Minibinder design against a Tyr recombinase domain-containing protein

The target was a Tyr recombinase domain-containing protein from a Candidatus Bathyarchaeota archaeon.

Target sequence: MMAAAENERDKTLVSVLFEAALRPGELLRMSVGCVQFKNEYCLISVVGKTGMKRIPLVASFKPLLDWLDKHPRRNDPKAPLWASLGNNSKGGGELAIAISGSF

Starting binder: QRYEFDIDAASWKVFEDENGNTVLLLRFQFKETNEFVDLYIKYDDDDDDDDNSFSVDAELNGQLLKANLRRDIDDDGKPIGYLEIIEQ

All structures and outcomes here were computed, and none was confirmed by experiment.

The first step, G20V, left predicted binding essentially unchanged. The binder shifted on the target, but neither glycine nor valine at this strand position made a lasting contact. The starting design remained the template.

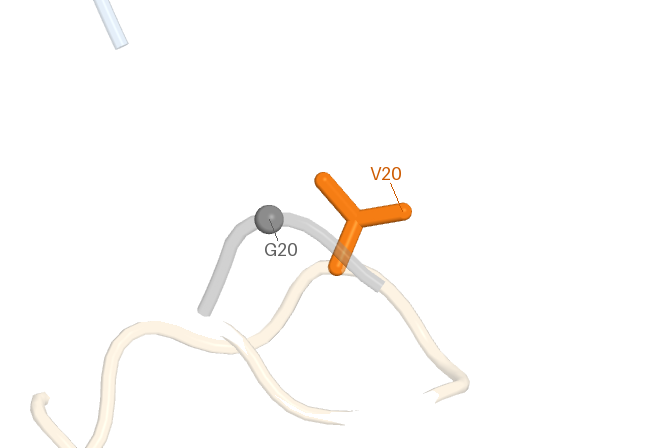
G20V, with no target residue near enough to draw; close-ups show old side chains in gray, new ones in orange and target residues in blue. Throughout, dashed lines are the polar contacts of just the one model drawn; a bond that most other predictions lack is treated as absent in the text.

Next came I41M, a predicted gain. On its binder strand, Ile41 had rested against target Pro24, whereas methionine reached both Pro24 and Leu17. The pose moved too, and binder Tyr43 picked up a backbone hydrogen bond with target Gly25 and packing against target Leu28. The longer, more flexible side chain may have let the binder settle better against these helices. Met41 joined the template.

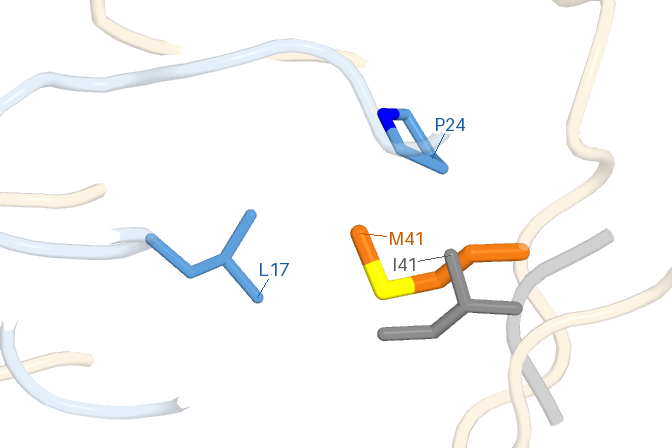
I41M with target Leu17 and Pro24.

F28L made no appreciable difference to the prediction. The binder's Phe28, also on a strand, had covered target Val14 and Phe18. Leucine held only Phe18, and binder Phe5 lost its contact with that ring. A smaller hydrophobic residue was apparently adequate, but the template kept phenylalanine.

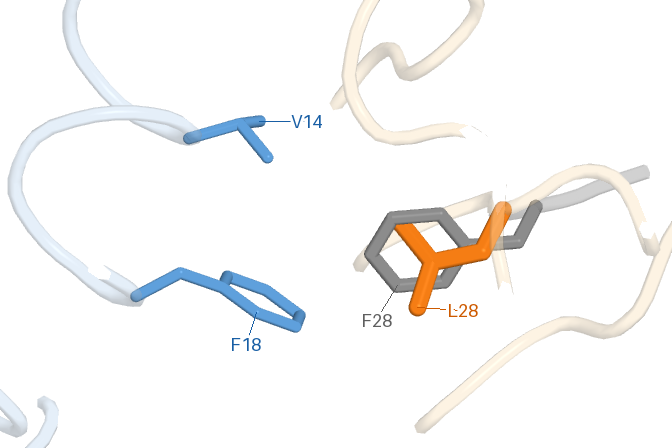
F28L with target Val14 and Phe18.

W12A was predicted to boost binding. Binder Trp12 had hydrogen-bonded to target Asp10 and packed against Asp10 and Leu13. Alanine still touched both, with its backbone providing a hydrogen bond to Asp10. Elsewhere, binder Val14 now met target Leu85, binder Leu24 met target Leu28, and binder Leu26 met target Val14. The bulky indole had probably kept these strands from lying snugly on the target. Ala12 was carried forward.

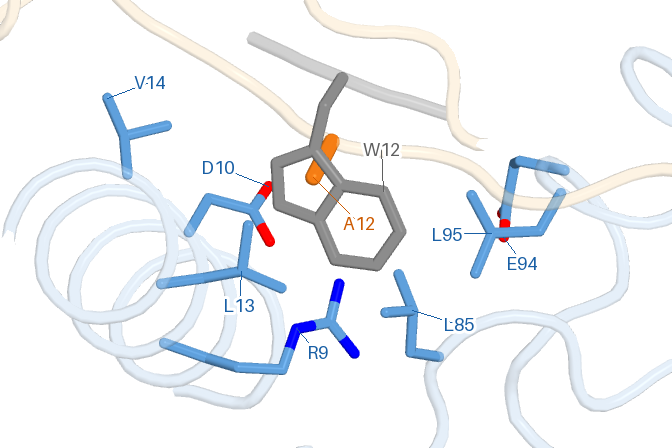
W12A among target residues including Asp10, Leu13, Val14 and Leu85.

With D45Q, predicted binding stayed level. Asp45, in a binder loop, had only grazed target Arg23, while the longer, neutral glutamine lay against target Pro24. That contact seemed to add little, and the replacement was not kept.

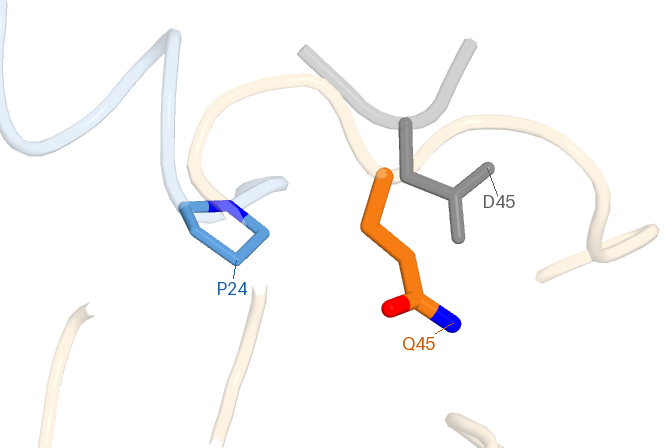
D45Q beside target Pro24.

E18K was likewise neutral in the prediction and was set aside. Neither side chain at this binder loop position engaged the target steadily, which probably explains why reversing the charge mattered so little.

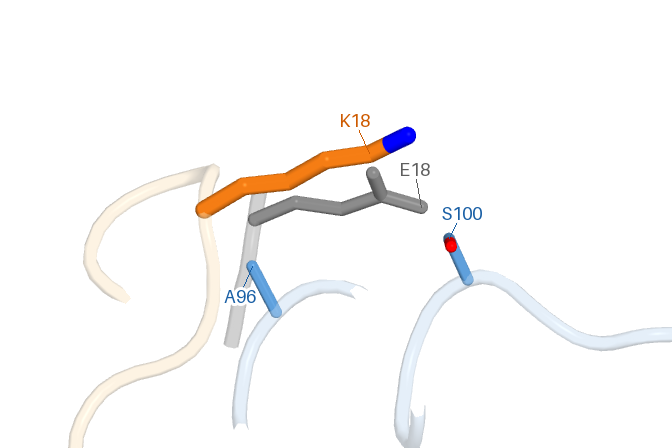
E18K near target Ala96 and Ser100, with the old binder overlaid on the new pose.

The following step, E16T, brought neither a predicted gain nor a loss. Glu16 had no stable contact from its binder strand, and threonine merely brushed target Gly91. The template stayed as it was.

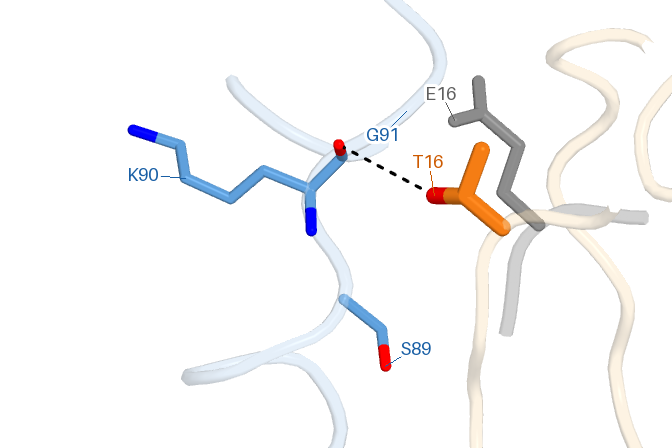
E16T near target Ser89, Lys90 and Gly91.

I7L, D49E, N52Q and F54H went in together, with no net predicted effect. Binder Leu7 covered target Val14 and Phe18 as isoleucine had. In the binder's acidic loop, position 49 traded a glancing contact with target Arg23 for one with Lys49, position 52 lost its faint touch on target Ala21, and Asp46 came to rest on Arg23. His54 gave up the packing that Phe54 had made on target Pro24, while binder Leu26 and Met41 lost target Val14 and Leu17, respectively. These contacts were either minor or offset one another, and none of the replacements was retained.

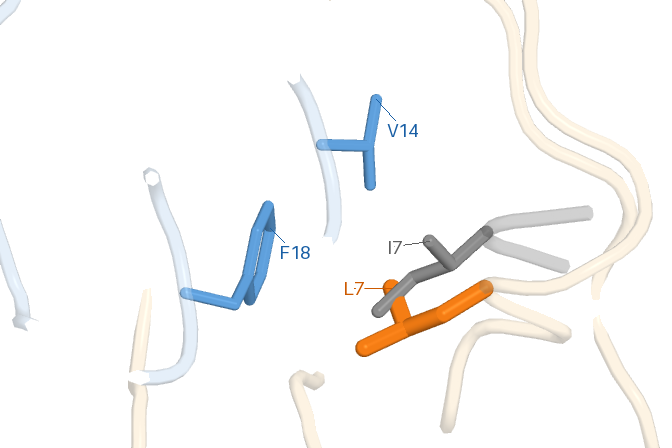
I7L with target Val14 and Phe18.

D51E also left the prediction about where it was. Binder Asp51 had formed a salt bridge with target Arg23, but glutamate found no regular partner. An ion pair from a flexible loop may be worth little when water competes for both charges. Asp51 stayed.

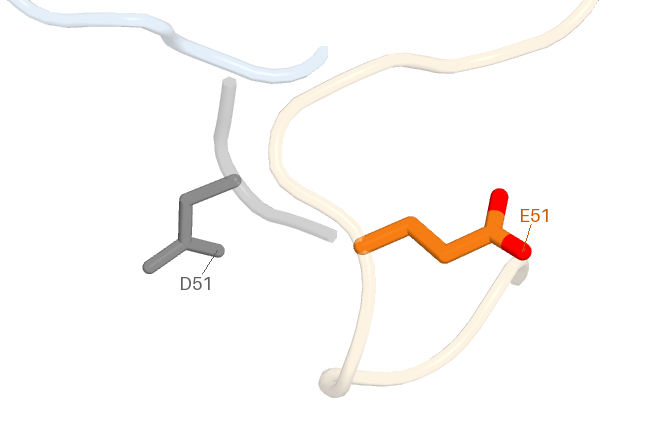
D51E, with the old binder overlaid on the new pose and no target residue near enough to draw.

Combining A10P, E18K, D45Q and D47P, all in binder loops, gave a predicted gain. Pro10 kept alanine's contact with target Val14 and added Lys11. Pro47 packed against target Arg23, which aspartate had only skimmed, and binder Asp46 formed a salt bridge with that arginine. Lys18 remained out of contact, and Gln45 lightly touched Arg23 and Pro24. The gain came even though binder Leu26 let go of target Val14 and Met41 let go of target Leu17.

Since E18K and D45Q had each been neutral alone, the prolines are plausible contributors, offering nonpolar rings and restricting loop motion. Neither was tested by itself, however. All four replacements entered the template.

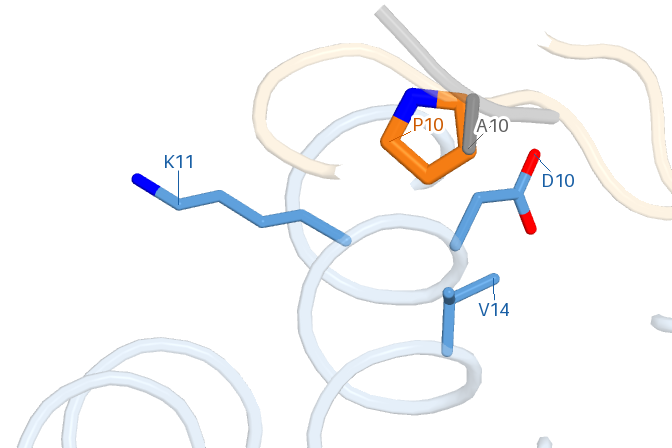
A10P with target Asp10, Lys11 and Val14.

The pair I7L and L69V was predicted to boost binding further. Binder loop residue 7 still packed on target Val14 and Phe18, and strand residue 69 still packed on Phe18, so the contacts do not explain the gain. A subtler fit around the ring is possible, and valine generally suits strands. I7L had appeared earlier in a neutral combination, but neither replacement was isolated. Both were kept.

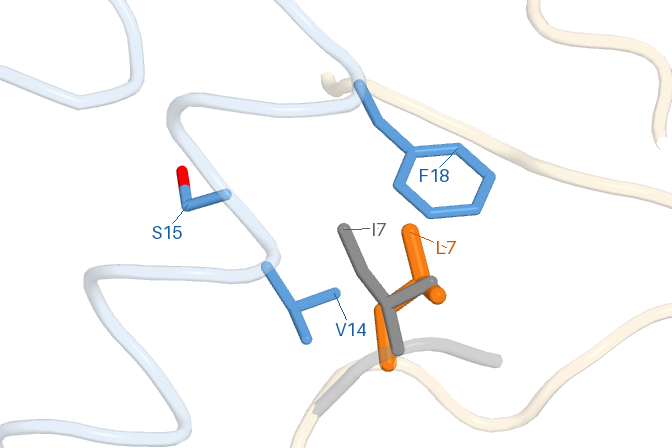
I7L with target Val14, Ser15 and Phe18.

P79R produced a predicted loss. Binder Pro79 had nestled against target Phe18, Glu19 and Ala59. Arginine hydrogen-bonded to the Glu19 backbone and packed on that residue, but left the other two. Although binder Leu26 regained target Val14, Leu7 lost it, binder Ile73 lost Glu19, and binder Arg71 lost its hydrogen bond to the backbone of target Ala21. A long, charged side chain seemed to unsettle a site that suited a compact ring, and Pro79 stayed.

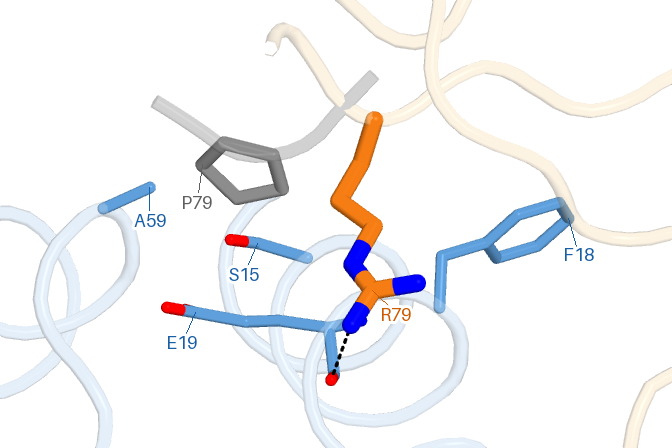
P79R with target Ser15, Phe18, Glu19 and Ala59.

F28Q was predicted to diminish binding and was dropped. Where binder Phe28 had packed on target Val14 and Phe18, glutamine scarcely reached Val14, and renewed contact between binder Leu26 and that valine did not compensate. Given the earlier tolerance of leucine, this position probably needs a hydrophobic side chain against Phe18, though not necessarily an aromatic one.

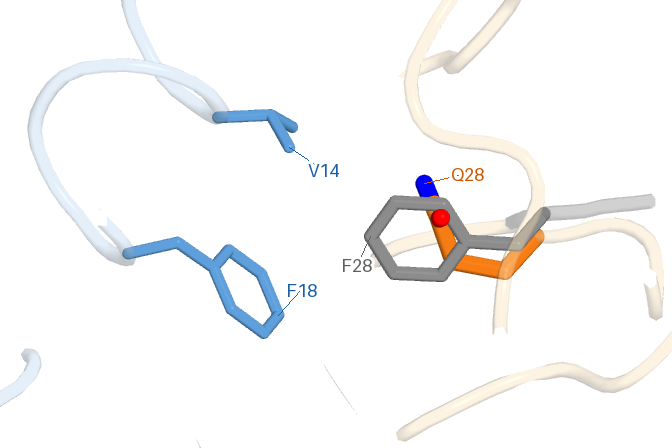
F28Q with target Val14 and Phe18.

D8S, P47A, N52F and R70Y together had no clear predicted effect. Binder positions 8 and 70 still only brushed target Lys11 and Phe18, respectively, and Phe52 lost asparagine's slight contact with target Ala21. Ala47 packed on target Arg23 as proline had, suggesting that the ring was not essential there. Binder Leu26 again met target Val14. The new aromatic groups found no real packing, and the template was unchanged.

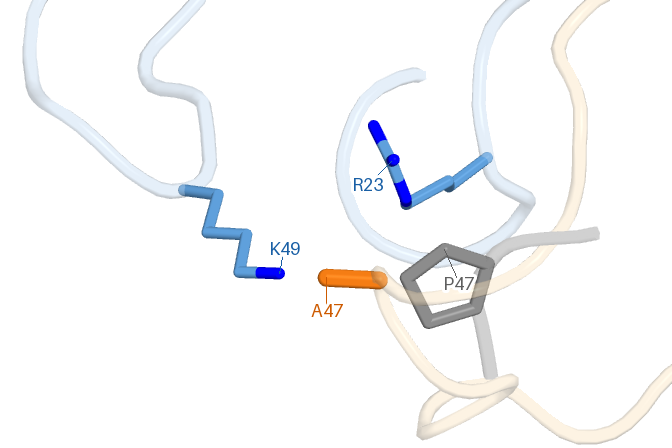
P47A with target Arg23 and Lys49.

Y43A with K78R also came out about even in the prediction. Binder Tyr43 had packed on target Gly25, Leu28 and Arg29 and hydrogen-bonded to Arg29. Alanine preserved only the backbone hydrogen bond with Gly25. Binder Arg78 grazed target Ala59, where lysine had made no steady contact, and binder Leu26 touched target Val14. The tyrosine side chain may have mattered less than its contacts implied, although compensation cannot be excluded. Neither replacement was adopted.

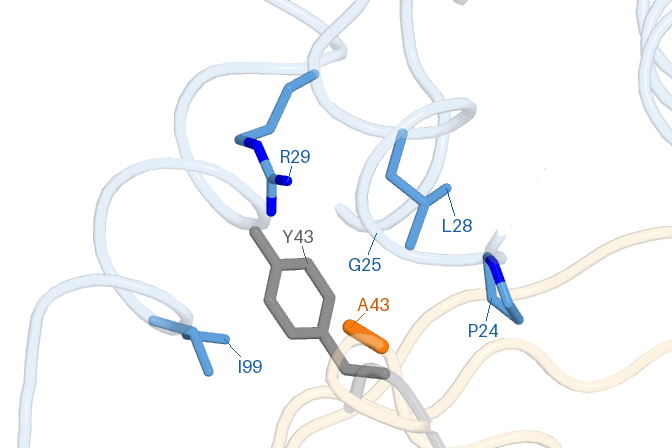
Y43A with target Pro24, Gly25, Leu28, Arg29 and Ile99.

V14I, on a binder strand, caused a large predicted loss. The binder's Val14 had fitted against target Leu28 and Leu85, whereas isoleucine kept Leu28 but touched Ile99 in place of Leu85. That swap alone hardly explains the size of the drop, but the site may be too tight for one more carbon. Valine remained.

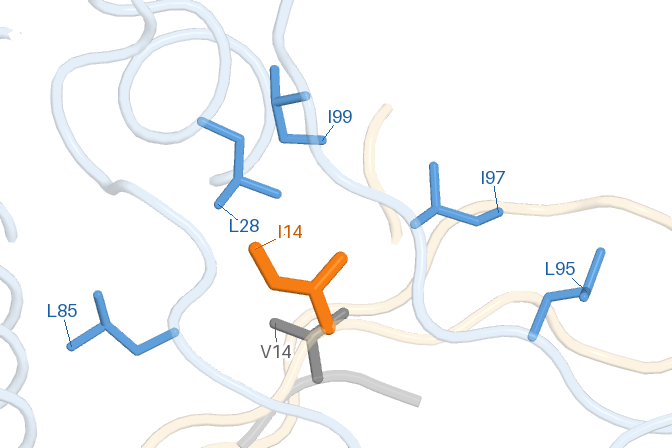
V14I among target Leu28, Leu85, Leu95, Ile97 and Ile99.

F15V, F28N, Q45L and P79S in combination were predicted to diminish binding sharply. The binder could no longer be placed reliably, so its new contacts could not be read. In the template, Phe15 had no steady target contact, Gln45 lay on target Pro24, and Phe28 and Pro79 both packed on target Phe18. Making those last two polar would fit the earlier losses at both positions, but no single replacement can be blamed. The set was discarded.

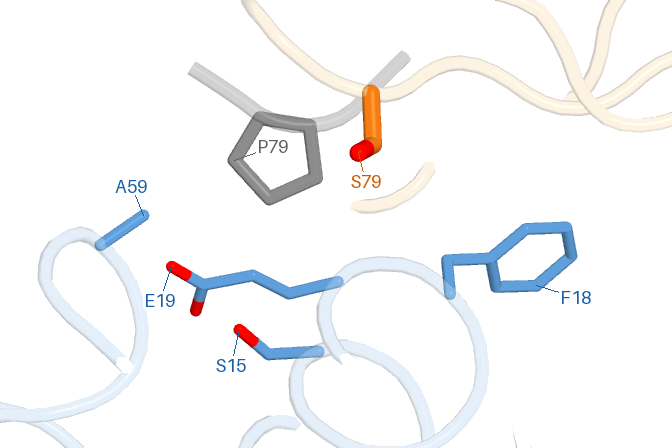
P79S with target Ser15, Phe18, Glu19 and Ala59.

The best design carried I7L, A10P, W12A, E18K, I41M, D45Q, D47P and L69V. Its interface was modelled with confidence, and it showed a large predicted gain over the start.

Final binder: QRYEFDLDAPSAKVFEDKNGNTVLLLRFQFKETNEFVDLYMKYDQDPDDDDNSFSVDAELNGQLLKANVRRDIDDDGKPIGYLEIIEQ

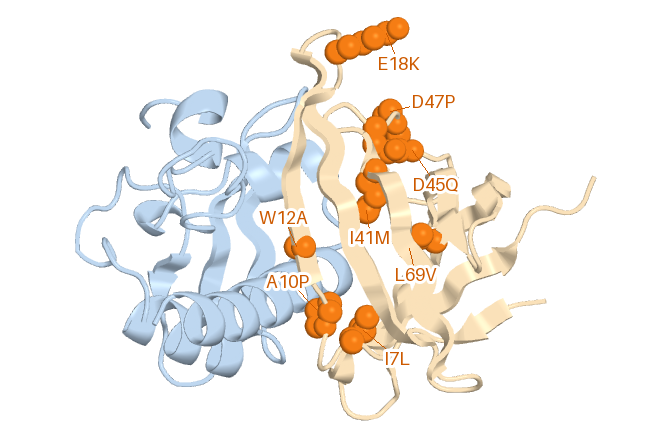
The final complex, with the target in pale blue, the binder in pale orange and side chains that differ from the start as orange spheres.

The predictions favor a binder that covers target Val14 and Phe18 with nonpolar side chains, here from binder positions 5, 7, 10, 28, 69 and 79. Position 28 did best with phenylalanine or leucine, and position 79 with proline. Binder Arg71 also hydrogen-bonded to the backbone of target Leu17, Ala21 and Leu22, though its importance was never tested.

Elsewhere, the predictions favor a close fit over bulk: alanine at binder position 12 with its backbone bonded to target Asp10, valine at 14 against target Leu28 and Leu85, and methionine at 41 against target Pro24. The binder loop facing target Arg23 and the Tyr43 side chain appeared more forgiving. The predictions argue against polar or charged replacements at binder positions 28 and 79, tryptophan at 12, and even a modest enlargement at 14.